Q: How can an antibody grip a site where aromatic and aliphatic side chains are interspersed with amides, charges and exposed backbone? It must cover the greasy parts without stranding polar groups away from water. The target is a permease from Edwardsiella.

Target sequence: MMTREERAMSRYDQGKQVFDYYTQQSKHHLSDEIGDVAPEIQRYIVEFVFGEIYARPGLSPGEKTLTAISALATLGSCEAELTANINNALNVAVAPKKILDTLIHLIPYAGLPRTLNAIRVAQRVFADRDITLPRPPASTRSHGAPDGE

Starting antibody Fv: VH: DVQLQESGPSLVKPSQTLSLTCSVTGDSESIGQISWIRKFPGNRLEYMGYVFSKRNKYYNPSLKSRISITRDTSKNQYYLDLNSVTTEDTATYYCANPLRGYWGQGTLVTVSA VL: DIVLTQSPATLSVTPGNSVSLSCRASQSVVYFLHWYQQKSHESPRLLIKYATTLASGIPSRFSGSGSGTDFTLSINSVETEDFGMYFCQQLLVLPYTFGGGTKLEIK

The two are predicted to dock like this:
């Protein structure tokens, strides 16, 4: 029978705890989708990405999620990963407006088309979570437009 | 700046359902998950669970099927239901977002016959 | 569940002196630990987030240190408004458990 010390948590178990902190049972778990067909990739994500990179001090969890969102939005064609990371940001209490402001900040660097695509991903994640942002009063022309059309 | 306020009965009889409301006021930056946490006599704190949306919620297994946490986004309100209470459920109940550090004032609920 | 053990249970101090409060986790929580202050008849107030980061509006005499299983809240030159209860909370593994608390009282 092994002692508690001989049963010290594996790299996978340690990484899984950090992974669960960010993903919080979110249905958009990329590692869950991959685990059935490529369990090694799931292990790399859990052990390395979350167990080592995300476990580093220095950046807050929110700062880490905004960094990942910025990189994925700039790369483009990463909708599944971007969805997962926007969900992670919300899970660690990054404000929805701050996520949008982060994406808008990317326009000079990623260009408008990639940024618009990323904003559409964010809008879908927000809708799934029943998040609505305050509407600026001046941007609601559809409410008063019909008479002059 | 977010403000959280619990409301509901201060006295509940055993075997009944404890129902509390958390009203949220302030800017949209506070809109996110709301947790329910209770503080027992003797200063022990227990994390009960959270809700973010219908599909994103968590209940402490210690409370299992007794607990339900829901929200009404149109009223900006969050609800705690705890079924089949006993005197051991006597506590001060808080709604909170502990990741952001926002806590309600707390409401004492006494369970007694 | 992760158990957080706070020590001492009560700490008596003369204002102006410095103190350290301990929180030890039954397993590593990396840096996912918050410190709270709770005065009588008040709600908890976040002091330190993620082990070392001072929360907004909190005086710099408060600081947090540690990682893994051993965490410390330090108060440099305790002021009379600092007396009350102090709790740690881990935020790595649901349920997000709390320590039993340390009461800081005037000596």
């Amino acid at each position: 029978m092994m002692t508690r010390e001989e049963r010290a948590m594996s790299r996978y178990d340690q990484g899984k705890q950090v992974f669960d902190y960010y993903t919080q049972q979110s249905k958009h778990h990329l590692s869950d989708e991959i685990g059935d067909v490529a369990p090694e990739i799931q292990r790399y994500i859990v052990e390395f990405v979350f167990g080592e990179i995300y476990a580093r001090p220095g950046l807050s969890p929110g700062e880490k999620t905004l960094t990942a969102i910025s990189a994925l939005a700039t790369l483009g064609s990463c909708e599944a990963e971007l969805t997962a990371n926007i969900n992670n940001a919300l899970n660690v209490a990054v404000a929805p407006k701050k996520i949008l402001d982060t994406l808008i900040h990317l326009i000079p660097y990623a260009g408008l088309p990639r940024t618009l695509n990323a904003i559409r991903v964010a809008q879908r994640v927000f809708a799934d979570r029943d998040i609505t942002l305050p509407r600026p009063p001046a941007s609601t022309r559809s409410h008063g437009a019909p008479d002059g059309e | 700046d977010v403000q959280l306020q619990e409301s509901g009965p201060s006295l509940v009889k055993p075997s009944q359902t404890l129902s509390l409301t958390c009203s949220v006021t302030g800017d949209s930056e506070s809109i996110g998950q709301i947790s329910w946490i209770r503080k027992f006599p003797g200063n022990r704190l227990e994390y009960m669970g959270y809700v973010f949306s219908k599909r994103n919620k968590y209940y402490n297994p210690s409370l299992k099927s007794r607990i339900s946490i829901t929200r009404d986004t149109s009223k900006n309100q969050y609800y705690l239901d705890l079924n089949s209470v006993t005197t051991e459920d006597t506590a001060t109940y808080y709604c909170a977002n502990p990741l952001r550090g926002y806590w309600g004032q707390g409401t004492l609920v006494t369970v007694s016959a | 569940d992760i158990v957080l053990t706070q020590s001492p249970a009560t700490l008596s101090v003369t204002p102006g002196n410095s103190v350290s409060l301990s929180c030890r986790a039954s397993q590593s929580v990396v840096y996912f630990l918050h410190w709270y202050q709770q005065k009588s008849h008040e709600s908890p107030r976040l002091l330190i987030k993620y082990a070392t980061t001072l929360a907004s509006g909190i005086p710099s005499r408060f600081s947090g240190s540690g990682s893994g299983t051993d965490f410390t809240l330090s108060i440099n030159s305790v002021e009379t408004e600092d007396f009350g209860m102090y709790f740690c909370q881990q935020l790595l593994v649901l349920p997000y458990t709390f320590g039993g608390g340390t009461k800081l009282e005037i000596k």

A: It needs to match both shape and polarity. All structures and binding effects here are predicted by a model and are not experimental findings. HC and LC mark the antibody's heavy and light chain residues, numbered sequentially along each chain; unprefixed residues are the target's.

Q: What comes of the first step, HC S30→I with LC A55→M?

A: Neither original residue, in CDR-H1 and CDR-L2 respectively, has a lasting contact with the target. Predicted affinity increases, and this becomes the incumbent, the design that further mutations build on. The replacements make no steady contact either, and HC Q33 loses its hydrogen bond to the N91 backbone, so the contacts do not explain the gain.

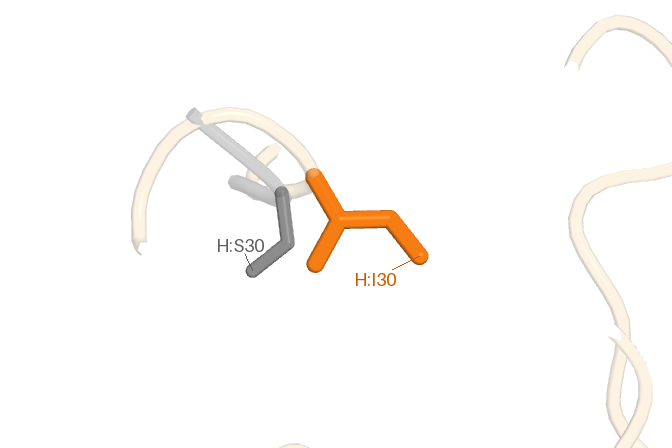
HC S30→I, old side chain gray and new orange, with no target residue (blue in close-ups) near enough to draw. Dashes in these pictures mark polar contacts in a single prediction; the text counts only contacts that most of the models share.

Q: And LC F32→H?

A: This CDR-L1 phenylalanine rests against Y21. The mutation increases predicted affinity and is kept. Histidine still meets Y21, while LC Y31 loses a hydrogen bond to the R56 backbone. A smaller, more polar ring may suit the surroundings of Y21 better.

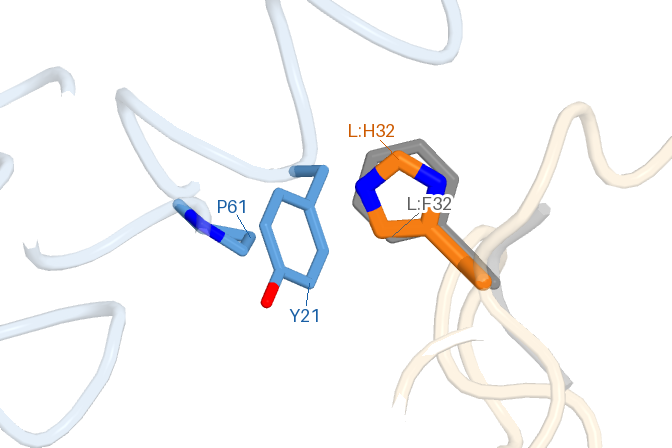
LC F32→H with target Y21 and P61.

Q: What about LC L91→D?

A: The leucine, in CDR-L3, only grazes Y21. Predicted affinity decreases, so the incumbent stands. Aspartate is just as marginal a contact, and HC L99 no longer lies against Y21. The likely cost is a charge near the interface without a partner.

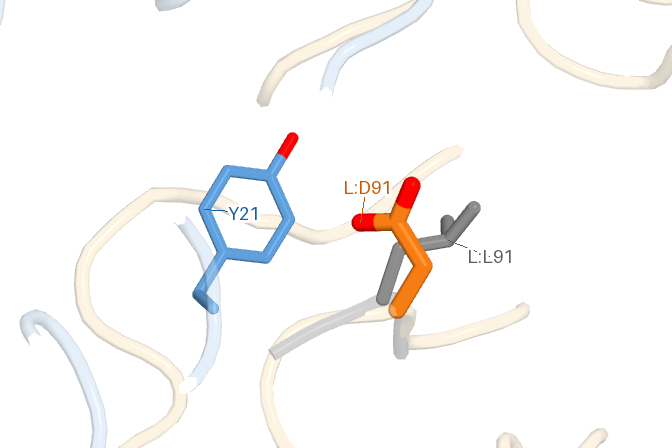
LC L91→D with target Y21.

Q: How do HC S53→D, HC L99→E and LC V30→I fare together?

A: HC S53 in CDR-H2 touches R129, HC L99 in CDR-H3 touches Y21, V92 and A93, and LC V30 in CDR-L1 touches the target's A55. The step brings an increase in predicted affinity, and all three mutations join the incumbent.

HC D53 forms a salt bridge with R129. HC E99 gives up V92 but keeps its other contacts and hydrogen-bonds to Y21, which loses its bond to LC Y50. LC I30 stays against A55. Elsewhere, HC N56 gains a hydrogen bond to N91, and HC R100 to the A93 backbone. Better polar pairing is a plausible cause, though no mutation can be credited alone.

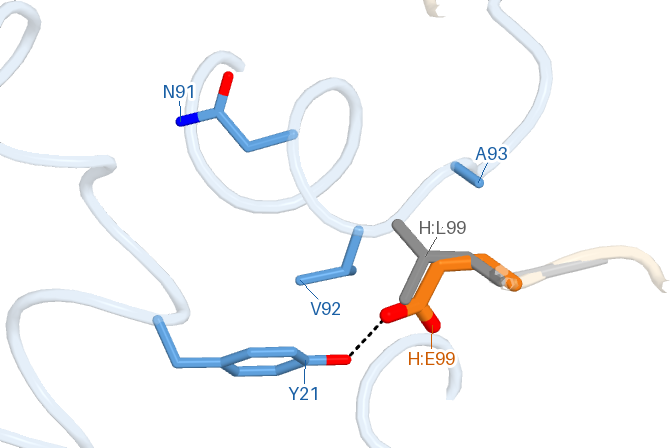
HC L99→E with target Y21, N91, V92 and A93.

Q: What happens with HC I31→N, LC L91→D and LC L94→K?

A: HC I31 in CDR-H1 and LC L94 in CDR-L3 lack steady contacts, and LC L91 brushes Y21. Predicted affinity is about unchanged, and the incumbent stays. HC N31 remains unengaged, LC D91 still brushes Y21, and LC K94 hydrogen-bonds to Q24.

The pose shifts: HC F52 trades R129 and I131 for A93, HC D53 reaches I131, HC K54 bonds to the D128 backbone, and HC N56 loses N91. Gains may offset losses, including the earlier cost of LC L91→D.

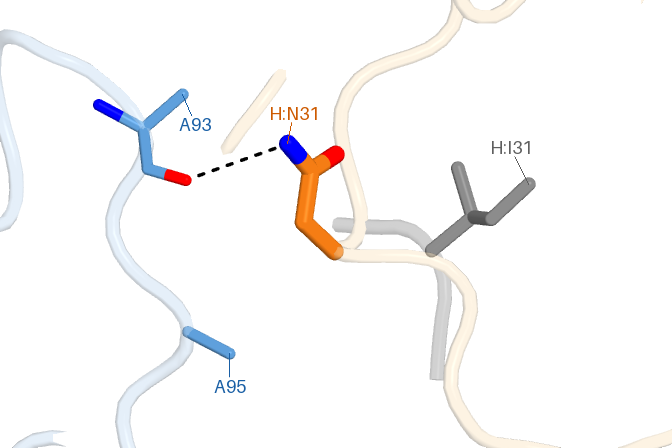
HC I31→N with target A93 and A95, the old binder overlaid on the new pose.

Q: And HC I30→T, HC F52→L and HC D53→N?

A: HC I30 has no regular partner, HC F52 in CDR-H2 nestles against L90, R129 and I131, and HC D53 pairs with R129. Predicted affinity decreases sharply, and the step is dropped. HC L52 retains only L90, HC N53 touches R129 without a salt bridge, and HC T30 skims A95 and P96. HC R100 also loses its backbone bond. Removing both ring and charge probably undermines the patch around R129.

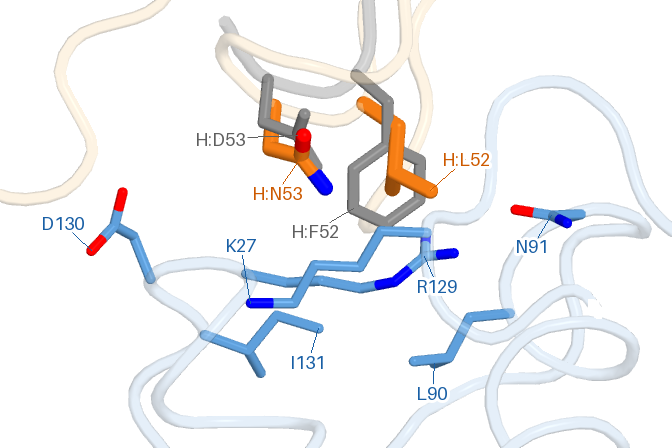
HC F52→L and HC D53→N with target L90, N91, R129 and I131.

Q: What of HC F52→L with HC R100→E and LC Y31→N?

A: HC F52 covers that same patch, and HC R100 in CDR-H3 holds A93. LC Y31 in CDR-L1 lies along R56, P57 and P61, hydrogen-bonding to K64 and the Y54 backbone. A decrease in predicted affinity leaves the incumbent in place. HC L52 now meets only N91, LC N31 only P57, and HC E100 nothing steadily. Each shorter side chain loses contacts, so any could contribute.

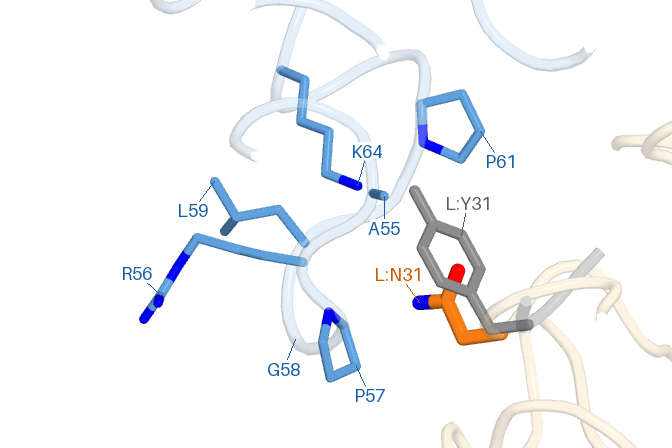
LC Y31→N with target R56, P57, P61 and K64.

Q: Where do HC N56→G, LC Y31→L and LC L92→T lead?

A: HC N56 in CDR-H2 hydrogen-bonds to Q24 and N91, LC Y31 has the contacts just described, and LC L92 in CDR-L3 sits against V18 and Y21. Predicted affinity decreases greatly, and none is kept. No reliable pose emerges, so new contacts cannot be described. Losing hydrogen bonds and hydrophobic surface together may be responsible.

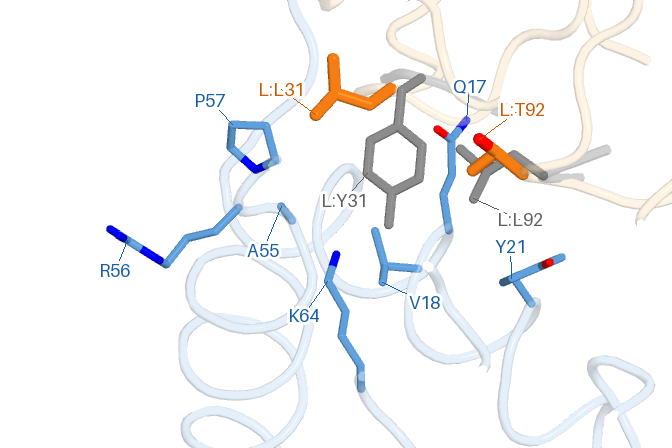
LC Y31→L and LC L92→T with target V18, Y21, P57 and K64.

Q: What do LC I30→V and LC L94→K do?

A: The isoleucine touches A55, while the leucine has no steady partner. Predicted affinity holds roughly level, so the incumbent remains. Valine keeps A55, and lysine just reaches Q24. The pose shifts again: HC F52 moves from R129 and I131 to A93, HC D53 meets I131, HC K54 meets D130, and HC N56 loses N91. Both shifted designs share LC L94→K, suggesting that it drives the movement.

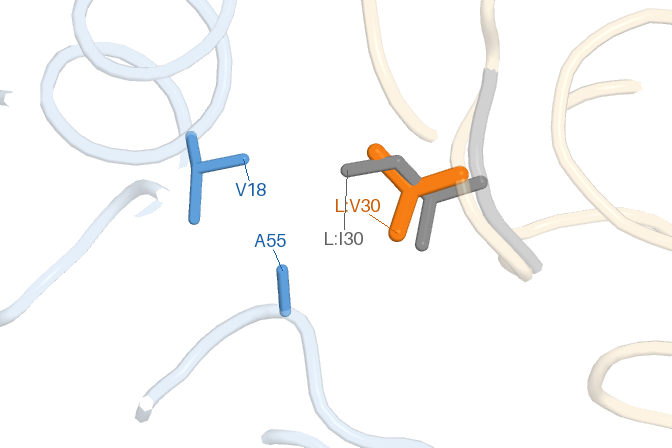
LC I30→V with target V18 and A55.

Q: How about HC D53→T, HC N56→Q and LC L92→V?

A: The originals supply, respectively, the R129 salt bridge, the bonds to Q24 and N91, and the contact with V18 and Y21. There is a large decrease in predicted affinity, and the step is discarded. The pose is too uncertain to read. The lost charge could matter, as could altered side-chain length at the other positions.

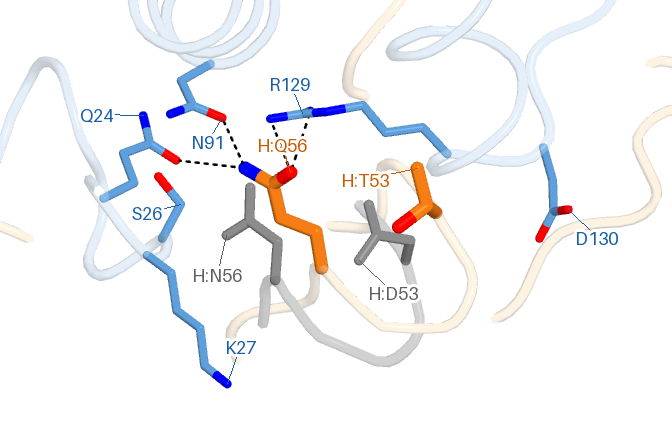
HC N56→Q and HC D53→T with target Q24, K27, N91 and R129.

Q: And HC D53→Y alone?

A: The aspartate is the salt-bridge partner of R129. Replacing it decreases predicted affinity, so it stays. Tyrosine spreads over L90, R129 and I131, HC F52 exchanges I131 for N91, and HC K54 gains a salt bridge with D130. These additions apparently do not repay the loss of the original charge pair.

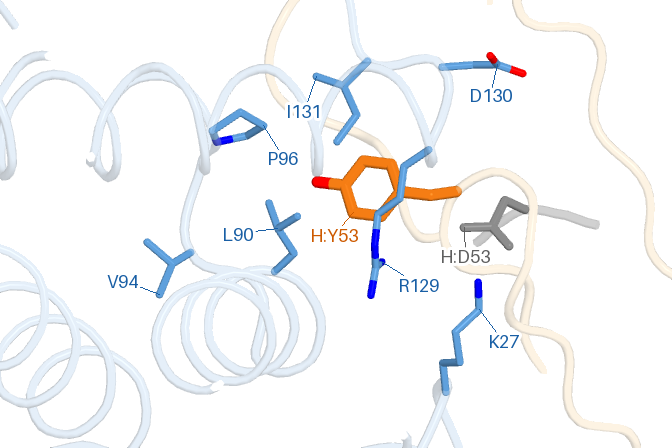
HC D53→Y with target L90, R129, D130 and I131.

Q: What does HC R100→E do by itself?

A: The arginine leans on A93 and bonds to its backbone. Predicted affinity decreases, and the incumbent is retained. Glutamate scarcely reaches A93, although HC Q33 regains its N91 backbone bond and LC Y31 picks up A55. Glutamate's side chain cannot donate a hydrogen bond to a backbone carbonyl as arginine's can, which may explain the loss.

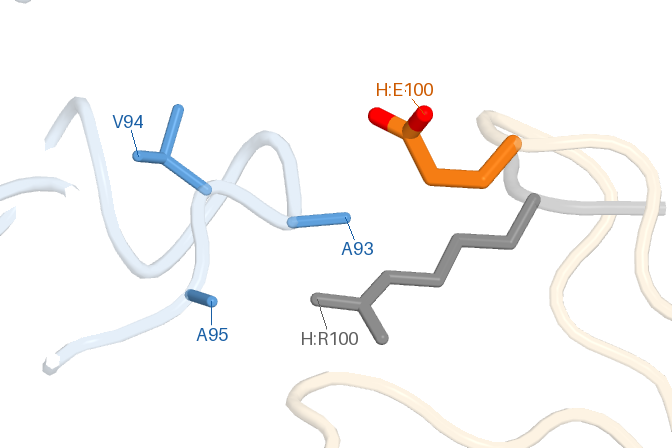
HC R100→E with target A93, V94 and A95.

Q: What follows from HC I30→Q, HC N56→H and LC L92→Y?

A: HC I30 makes no consistent contact, HC N56 links Q24 and N91, and LC L92 covers V18 and Y21. Predicted affinity decreases steeply, and the mutations are set aside. With no trustworthy pose, crowding by the larger rings is only a guess. Every step that leaves the pose unresolved changes both HC N56 and LC L92, so their roles cannot be separated.

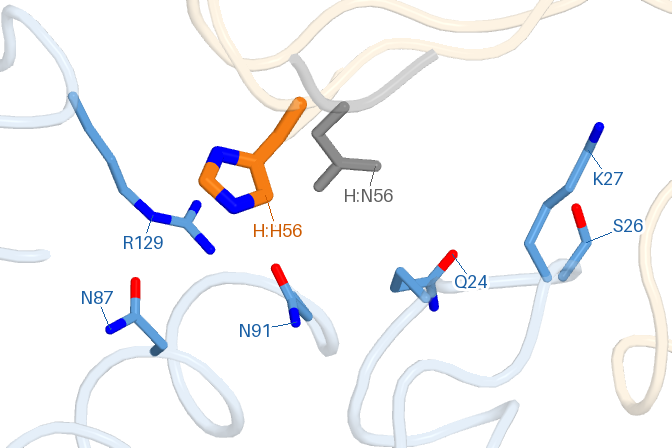
HC N56→H with target Q24, K27, N87 and N91.

Q: And HC E29→L, HC F52→A and LC M55→E?

A: HC E29 in CDR-H1 grazes A95, HC F52 contacts L90, R129 and I131, and LC M55 has no stable contact. The combination decreases predicted affinity and is not adopted. HC L29 finds T132, L133 and P134, but HC A52 hardly reaches R129, and LC E55 stays unengaged. The missing ring probably outweighs the new contacts.

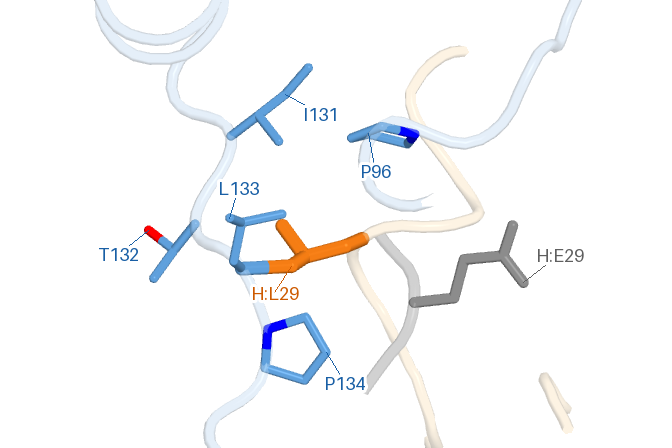
HC E29→L with target T132, L133 and P134, the old binder overlaid on the new pose.

Q: Which design is best overall?

A: The incumbent from the fourth step, with a confidently modelled interface and a large increase in predicted affinity over the start. It carries HC S30→I, HC S53→D, HC L99→E, LC V30→I, LC F32→H and LC A55→M.

Its sequence: VH: DVQLQESGPSLVKPSQTLSLTCSVTGDSEIIGQISWIRKFPGNRLEYMGYVFDKRNKYYNPSLKSRISITRDTSKNQYYLDLNSVTTEDTATYYCANPERGYWGQGTLVTVSA VL: DIVLTQSPATLSVTPGNSVSLSCRASQSVIYHLHWYQQKSHESPRLLIKYATTLMSGIPSRFSGSGSGTDFTLSINSVETEDFGMYFCQQLLVLPYTFGGGTKLEIK

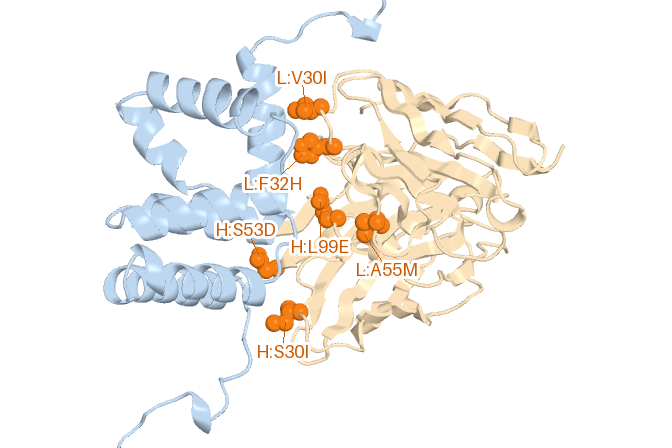
The final complex, target pale blue and binder pale orange, with side chains that differ from the start as orange spheres.

Q: So what does this target want from a binder?

A: Around R129, the predictions favor an acid at HC 53 beside an aromatic ring at HC 52. At A93 they favor arginine at HC 100. Around Y21 they favor histidine at LC 32, a hydrogen-bonding glutamate at HC 99 and leucine at LC 92. Asparagine at HC 56 spans Q24 and N91, while tyrosine at LC 31 offers a ring to P57 and P61 and hydrogen bonds to Y54 and K64.

Single mutations support the choices at LC 32, HC 53 and HC 100; the others rest on contacts and combined changes. The predictions argue against adding an acid at LC 91 or HC 100, removing the charge at HC 53, shrinking HC F52 or LC Y31, and replacing HC N56 and LC L92 together.